User: The target is the mesencephalic astrocyte-derived neurotrophic factor homolog from Necator americanus.

Target sequence: MLASVPVLFLMVGYVLAQQKPCEVCVKVLTDAMAKVPDKDKSSPDSIAKVIREHCKDARNKDHKFCFYIGALPESATSIMVDVSKPLSWSMPAEKVCEKLKSKDAQICELKYDKPLDWKNIDLKKMRVKELKNILNEWGEVCKGCTEKSEFVKRIEELKPKYVKEEL

Starting minibinder: DSPEEIFEELFREFRAGRPEDIERNFRALLRNFRERLEAQGYSRDEAKLLFAQYFWKPIDKDPERYAAIIEEFFA

Here is the predicted structure of the unmutated complex.
């Protein structure tokens, strides 16, 4: 039936487009706002301070987002007022992030990497940068590591702590 | 009626108003929403938070103007 086939294609396309817009921006701002005391939630300056503190420990894509909005000491420019002021109005993070897109398109282009398939992964085939990202996501370091095999060994040692076995 | 259903009803009335009456109608939206929520036992602070969460989703224009009125109204 012709109508059934077009509907199925539209539904599949819709599901595949479910990746949330500006997902890194939305996640970082949501997590940071959860740390703002209720009494400070209408203060742009207090919100900006909490965001900067939250950004000190940011890693990977979160760190890039923090850099883009000017929340890091090494940031070249800052749009923190365009972040903290609408948040002080209780504007949802999704809406704030959509407005920030017009200031710096890179903000909404940030995406989290797909979750690793630990059942089928071969760490020896990954690049050193990717292995470092795994350790960084866990908050771990590979002290003194230079060769890929050392990073692989460190990840294997830590795997039982961070990767749950599915039954 | 849930707070979101109350908001949607009042927001439709606000949007149906004439552009020259927008500030008057917005203040009526604020007053009616707060009154109906307080009648259900919500605090003023809870009503403010719920209003902001519902209001900002559909609004694309003049956010600074609306924010100033909201803050003044709930002060």
């Amino acid at each position: 039936m012709l109508a059934s086939v077009p509907v199925l294609f539209l539904m599949v396309g819709y599901v595949l487009a479910q990746q949330k817009p500006c997902e890194v921006c939305v996640k970082v701002l949501t997590d940071a706002m959860a740390k703002v005391p209720d009494k400070d939630k209408s203060s742009p300056d207090s919100i900006a301070k909490v965001i900067r503190e939250h950004c000190k420990d940011a890693r990977n894509k979160d760190h890039k987002f923090c850099f883009y909005i000017g929340a890091l000491p090494e940031s070249a420019t800052s749009i923190m007022v365009d972040v903290s002021k609408p948040l002080s109005w209780s504007m949802p993070a999704e809406k704030v992030c959509e407005k920030l897109k017009s200031k710096d398109a890179q903000i909404c282009e940030l995406k989290y990497d797909k979750p690793l398939d630990w059942k089928n992964i071969d760490l020896k085939k990954m690049r050193v940068k990717e292995l470092k990202n795994i350790l960084n996501e866990w908050g771990e370091v590979c002290k003194g590591c230079t060769e890929k095999s050392e990073f692989v060994k460190r990840i294997e040692e830590l795997k039982p702590k961070y990767v749950k076995e599915e039954l | 009626d849930s707070p979101e259903e109350i908001f949607e009803e009042l927001f439709r009335e606000f949007r149906a108003g004439r552009p020259e009456d927008i500030e008057r109608n917005f203040r009526a939206l604020l007053r009616n929403f707060r009154e109906r929520l307080e009648a259900q036992g919500y605090s003023r602070d809870e009503a403010k938070l719920l209003f902001a969460q519902y209001f900002w989703k559909p609004i694309d224009k003049d956010p600074e103007r609306y924010a100033a009125i909201i803050e003044e109204f709930f002060a």

Model: All structures and binding changes here come from computational prediction, with nothing measured in the lab.

User: What does a step combining D60W and A67W do to the starting design?

Model: It is predicted to bind more weakly. The binder's loop residue Asp60 forms a salt bridge with the target's Lys95, and Ala67, on helix 4, rests against the target's Trp89. With both tryptophans, no reliable placement emerges. Lost charge or added bulk could be responsible, and both changes are dropped.

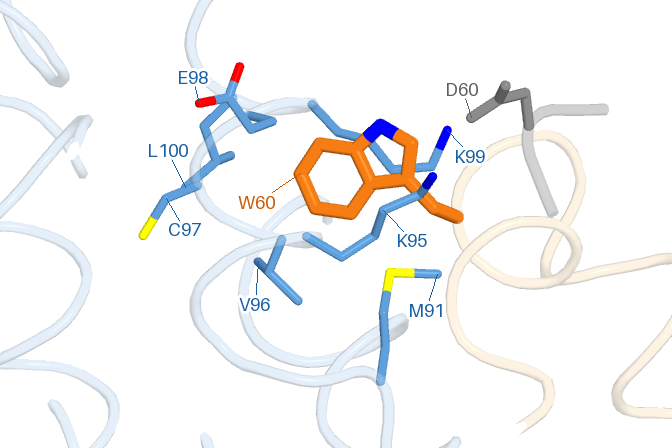
D60W laid onto the earlier pose near target Lys95 and Lys99, with the old side chain gray, the new one orange and target residues blue. Here and below, any dashes link polar atoms that lie close in one sampled model; the description keeps to bonds found in a majority of the models.

User: What about K57M with P63E?

Model: This pair comes out behind in the prediction. The binder's Lys57, on helix 3, only grazes target Lys95, while Pro63, on helix 4, lightly touches target Trp89, Met91 and Lys99. The variant's position is uncertain, and such faint contacts don't explain why. The starting design remains the running best.

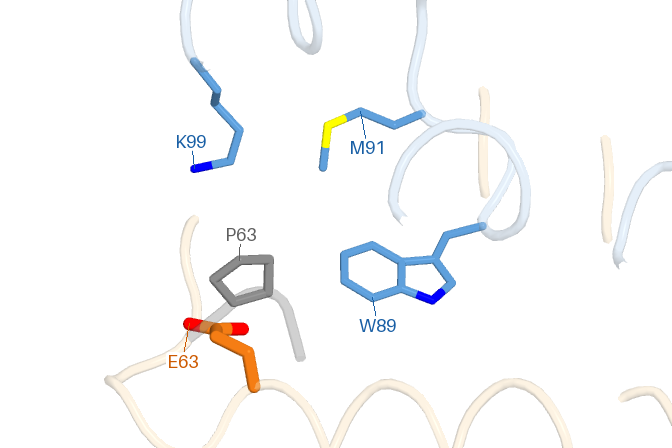
P63E laid onto the earlier pose, with target Trp89, Met91 and Lys99.

User: And L49M with E71W?

Model: Predicted binding is weaker, so neither is kept. The binder's Leu49, on helix 3, brushes target Ser90, and Glu71, on helix 4, brushes target Ser88. The variant has no dependable pose, leaving the cause unclear.

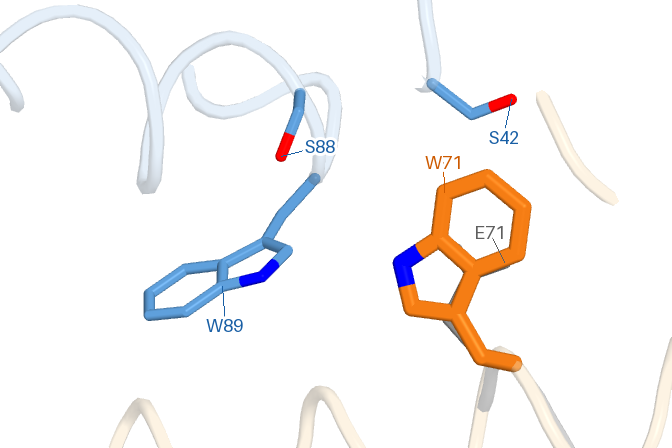
E71W laid onto the earlier pose, with target Ser42, Ser88 and Trp89.

User: How does W56R fare alone?

Model: It falls behind the running best in the prediction. The binder's Trp56, on helix 3, lies against the target's Trp89, Met91 and Pro92 and hydrogen-bonds to the Trp89 backbone. With arginine, the binder is no longer placed with confidence. A flexible, charged side chain probably replaces the broad ring poorly on this nonpolar patch.

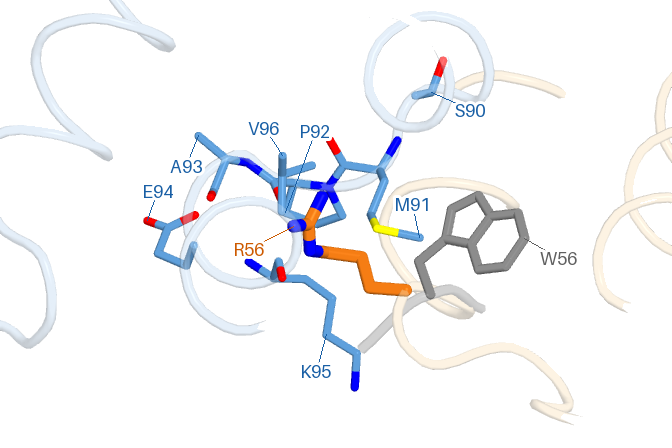
W56R laid onto the earlier pose, with target residues including Met91, Pro92 and Lys95.

User: What happens with D60E?

Model: The design is predicted to bind more weakly and is set aside. Glutamate keeps the charge that the binder's Asp60 offers target Lys95, yet no convincing complex forms. Charge alone seems insufficient, and side-chain length may matter too.

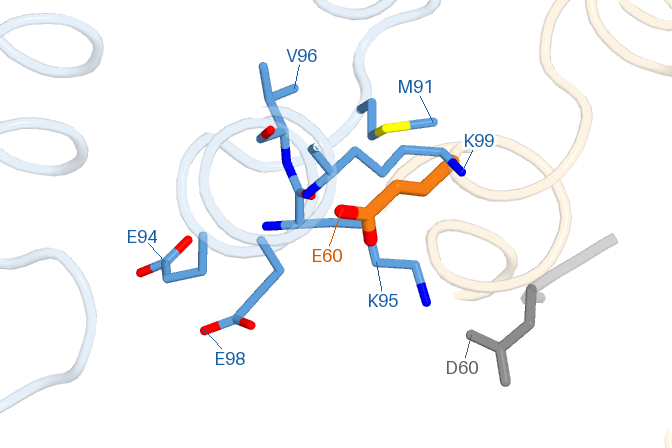
D60E laid onto the earlier pose, with target residues including Lys95, Glu98 and Lys99.

User: The next step pairs L37M with A67M. How does it do?

Model: It also comes out behind in the prediction, and both are discarded. The binder's Leu37, on helix 2, has no lasting target contact, whereas Ala67 sits against target Trp89. The variant's pose is unresolved. Crowding at position 67 is plausible, but an effect of Met37 on the fold can't be excluded.

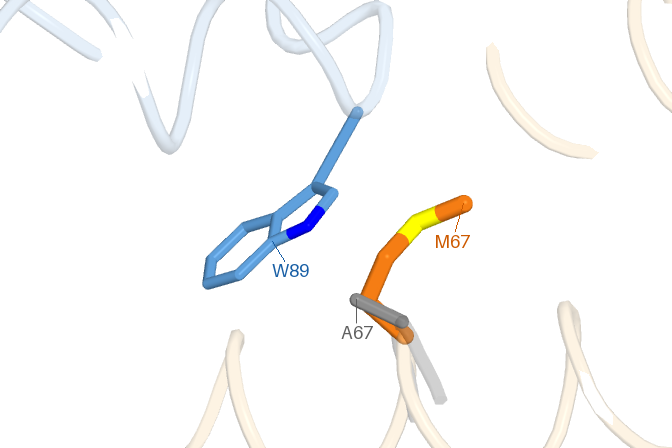
A67M beside target Trp89.

User: And D60G?

Model: Weaker binding is predicted, so Asp60 stays. Glycine removes the side chain that pairs with target Lys95, and the binder has no reliable placement. Together with the glutamate result, this suggests the loop needs aspartate's particular combination of charge and shape.

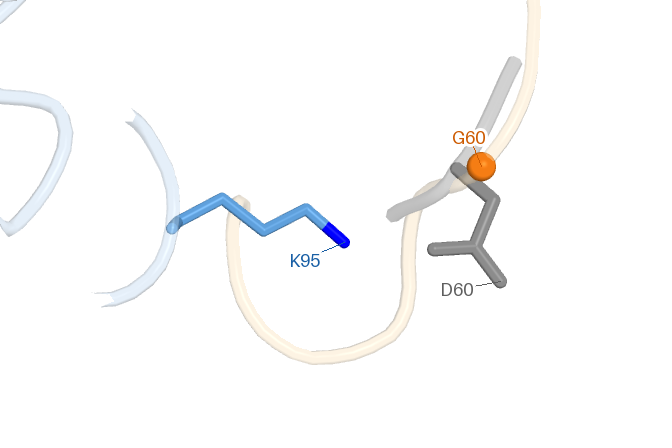
D60G with target Lys95.

User: What do I70Y and E71M do together?

Model: The design is predicted to bind far more tightly and becomes the running best. On the binder's helix 4, Ile70 has no steady target contact, while Tyr70 lightly reaches target Trp89 and Ser90. Glu71 only skims target Ser88, but Met71 settles against target Ser42 and Trp89. Extra uncharged surface around that tryptophan probably helps, though this step can't divide the credit.

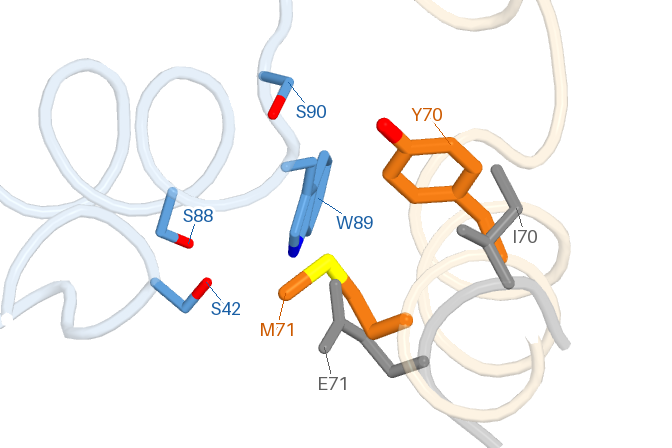
I70Y and E71M with target Ser42, Ser88, Trp89 and Ser90.

User: Starting from that design, what about I59V with D60E?

Model: It lands far behind in the prediction, and neither change survives. In the binder's loop, Ile59 hydrogen-bonds through its backbone to target Lys95, and Asp60 supplies the salt bridge. The variant can't be positioned reliably. D60E is already unfavorable alone, so valine's share is unknown.

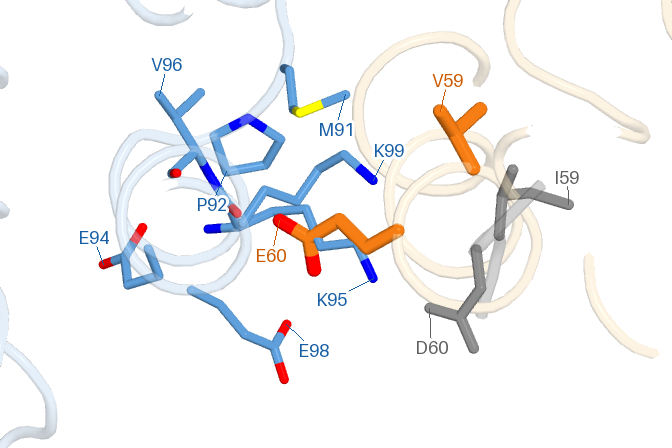
I59V and D60E laid onto the earlier pose, with target residues including Pro92, Lys95 and Lys99.

User: How about W56D with K57E?

Model: Predicted binding is much weaker, and the running best stands. In it, the backbones of binder Trp56 and Lys57 both hydrogen-bond to target Lys95, and the Trp56 ring covers target Trp89, Met91 and Pro92. The acidic pair yields no trustworthy pose. Losing the ring is a likely cause, as with W56R, though Glu57 may contribute.

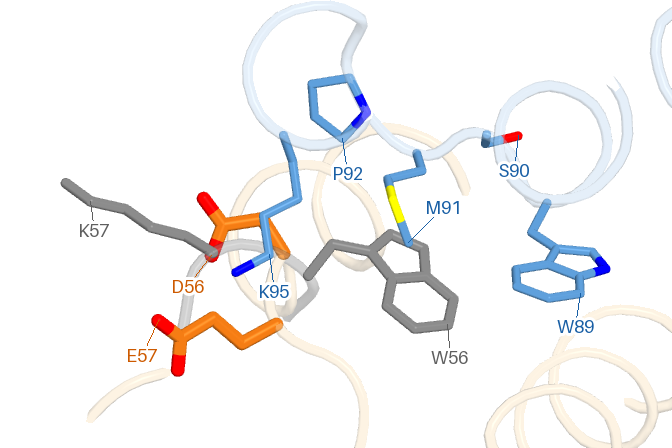
W56D and K57E laid onto the earlier pose, with target residues including Trp89, Met91, Pro92 and Lys95.

User: What comes of A67L with Y70L?

Model: This step comes out far behind in the prediction and is dropped. The binder's Leu67 reaches target Pro86 and Met91 as well as Trp89, and Leu70 presses against Trp89 where tyrosine only grazes it. However, the binder shifts. Its Lys48, Pro63 and Glu64 gain contacts with target Trp89, Met91 and Lys99, respectively, but its Ala52 leaves Ser90, its Trp56 stops resting on Trp89, and its Lys57 loses the backbone bond to Lys95. The new contacts apparently don't make up for the old arrangement.

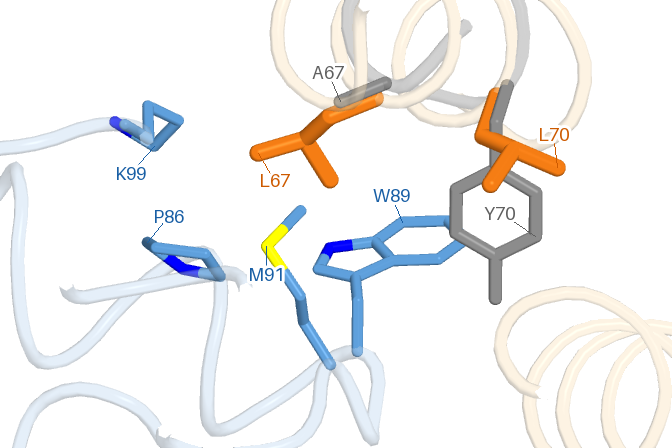
A67L and Y70L, with the old binder laid onto the new pose near target Pro86, Trp89, Met91 and Lys99.

User: And P63L alone?

Model: It is predicted to bind more tightly, making it the running best. The binder's Pro63 just brushes target Trp89 and Lys99, whereas leucine lies against Lys99. Lysine has a long hydrocarbon stem, which likely suits a nonpolar neighbor. The gain comes despite binder Lys57 losing its backbone hydrogen bond to target Lys95.

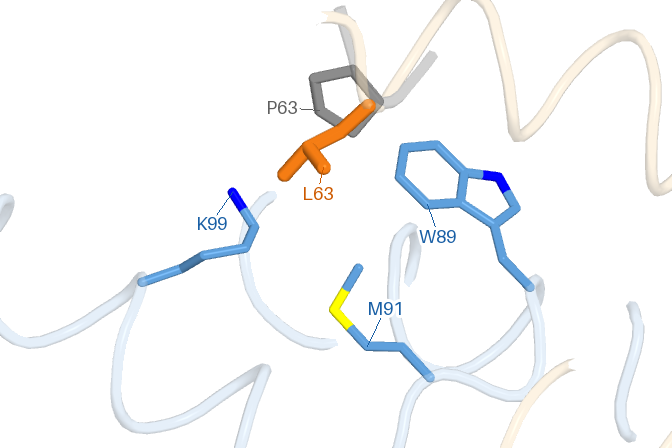
P63L with target Trp89, Met91 and Lys99.

User: What does I59L do?

Model: The prediction puts it far behind, so Ile59 stays. Both isoleucine and leucine at this binder position make the backbone hydrogen bond to target Lys95, so the contacts don't explain the drop. Isoleucine's shape may help support the loop, but that is an inference.

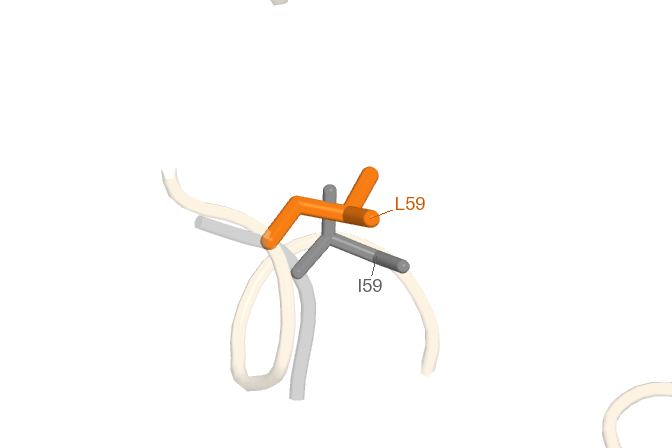
Close-up of I59L, with no target residue near enough to be drawn.

User: What about A52G with K57M?

Model: Tighter binding is predicted, and both join the running best. The binder's Ala52, on helix 3, rests on target Ser90, while glycine only skims Trp89, Ser90 and Pro92. Where binder Lys57 hardly reaches target Lys95, Met57 lies against Pro92 and Lys95 and restores the backbone hydrogen bond. Binder Tyr70 also gains hydrogen bonds to target Ser90 and the Trp89 backbone.

Glycine may allow a closer fit, and methionine removes a positive charge beside a lysine. Neither is isolated, however, and K57M also belongs to the earlier pair with P63E that falls behind, so context seems to matter.

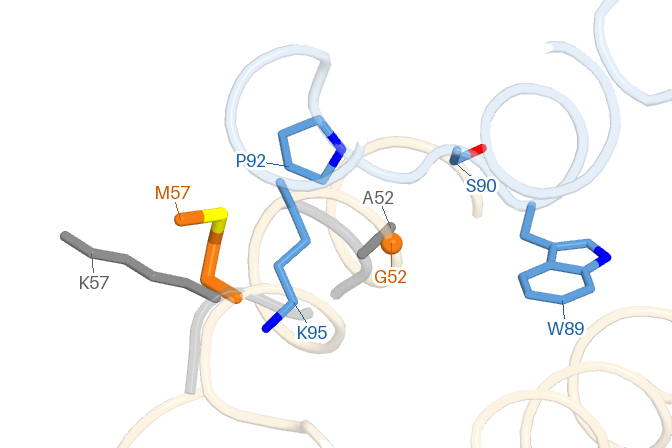
A52G and K57M with target Trp89, Ser90, Pro92 and Lys95.

User: How do L49T and A67D fare?

Model: The variant is predicted to bind much more weakly and is not kept. The binder's Leu49 grazes target Ser90 and Ala67 touches target Trp89, but after the changes no clear pose remains. Aspartate probably sits poorly against an aromatic ring, although threonine could also disturb helix 3.

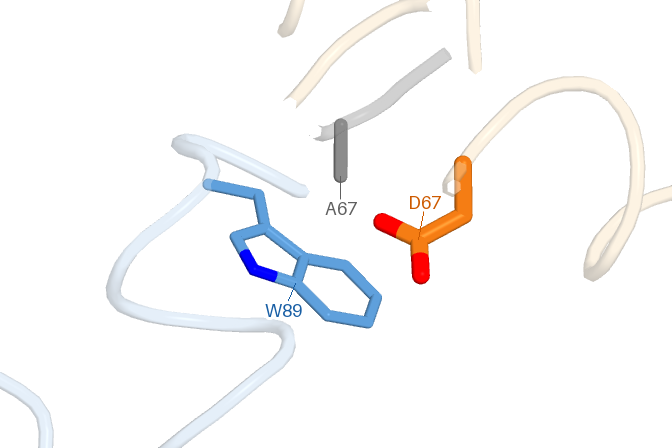
A67D beside target Trp89.

User: And Y70H?

Model: It trails the running best by a wide margin in the prediction. The binder's His70 still lies against target Trp89, but lacks tyrosine's hydrogen bonds to the Trp89 backbone and Ser90. The shorter side chain probably can't reach where tyrosine's hydroxyl does, so Tyr70 is retained.

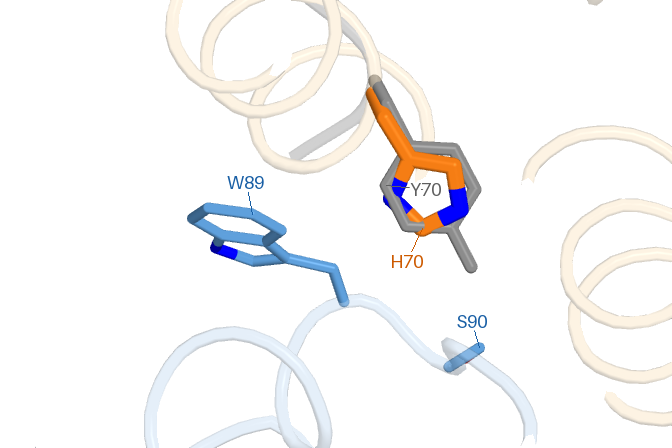
Y70H with target Trp89 and Ser90.

User: What happens with K48R and M57I?

Model: Predicted binding is about the same, so the running best is unchanged. The binder's Lys48, on helix 3, hydrogen-bonds to target Ser42. Arginine rests against that serine instead and bonds to target Ser90 and the Ser88 backbone. Binder Ile57 keeps methionine's Pro92 contact and backbone bond to Lys95, but no longer lies along that lysine. Elsewhere, binder Gln53 gains a backbone-to-backbone bond with target Ser90, while binder Trp56 loses contact with Pro92. The gains and losses may cancel.

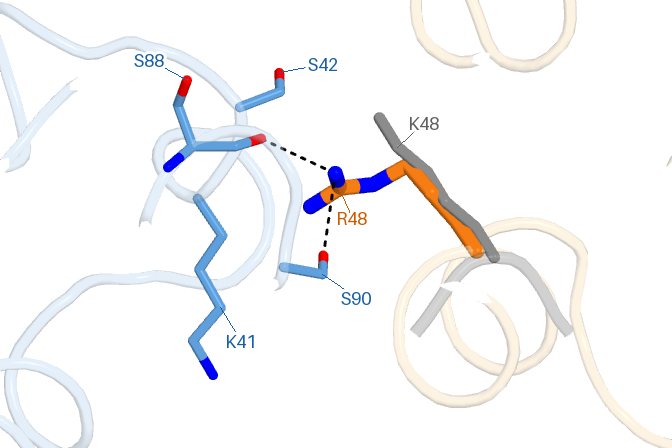
K48R with target Lys41, Ser42, Ser88 and Ser90.

User: And L49F with G52Y?

Model: This pair comes out far behind in the prediction and is dropped. The binder's Leu49 lightly touches target Ser90, and Gly52 sits close to target Trp89, Ser90 and Pro92. With both rings added, the binder finds no dependable position. Tyrosine may be too large for the space, though phenylalanine's part is unresolved.

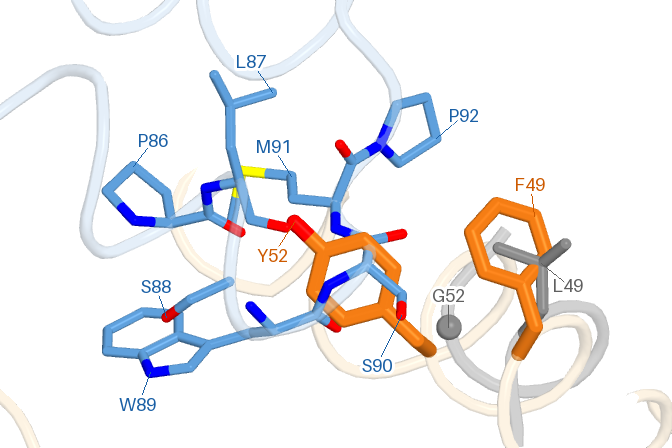
L49F and G52Y laid onto the earlier pose, with target residues including Trp89, Ser90 and Pro92.

User: Which design is best overall?

Model: The one carrying A52G, K57M, P63L, I70Y and E71M. It is predicted to bind far more tightly than the starting design, with a confidently modelled interface.

Final sequence: DSPEEIFEELFREFRAGRPEDIERNFRALLRNFRERLEAQGYSRDEAKLLFGQYFWMPIDKDLERYAAIYMEFFA

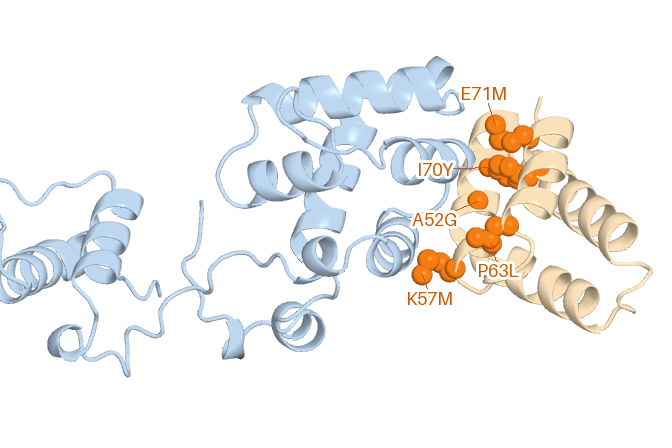
The whole final complex, with the target pale blue, the binder pale orange and side chains that differ from the start as orange spheres.

User: What does this target want from a binder?

Model: The predictions favor surrounding the target's Trp89 with largely nonpolar surface from binder Trp56, Ala67, Tyr70 and Met71. Position 56 suits a broad ring that also covers target Met91 and Pro92. Position 70 suits tyrosine, which can hydrogen-bond to target Ser90 and the Trp89 backbone.

The other anchor is the target's Lys95, held by the backbones of binder residues 56, 57 and 59 and by a salt bridge from Asp60. Nonpolar side chains fit nearby, with binder Met57 against target Pro92 and Lys95, and Leu63 against Lys99. Binder Lys48, Gln53 and Glu64 add polar links to target Ser42, Ser90 and Lys85, respectively.

The predictions disfavor a charged residue at binder position 56, histidine at 70, and even conservative replacements of Ile59 or Asp60. They also lean toward keeping positions 52 and 67 small, though that evidence comes only from paired changes.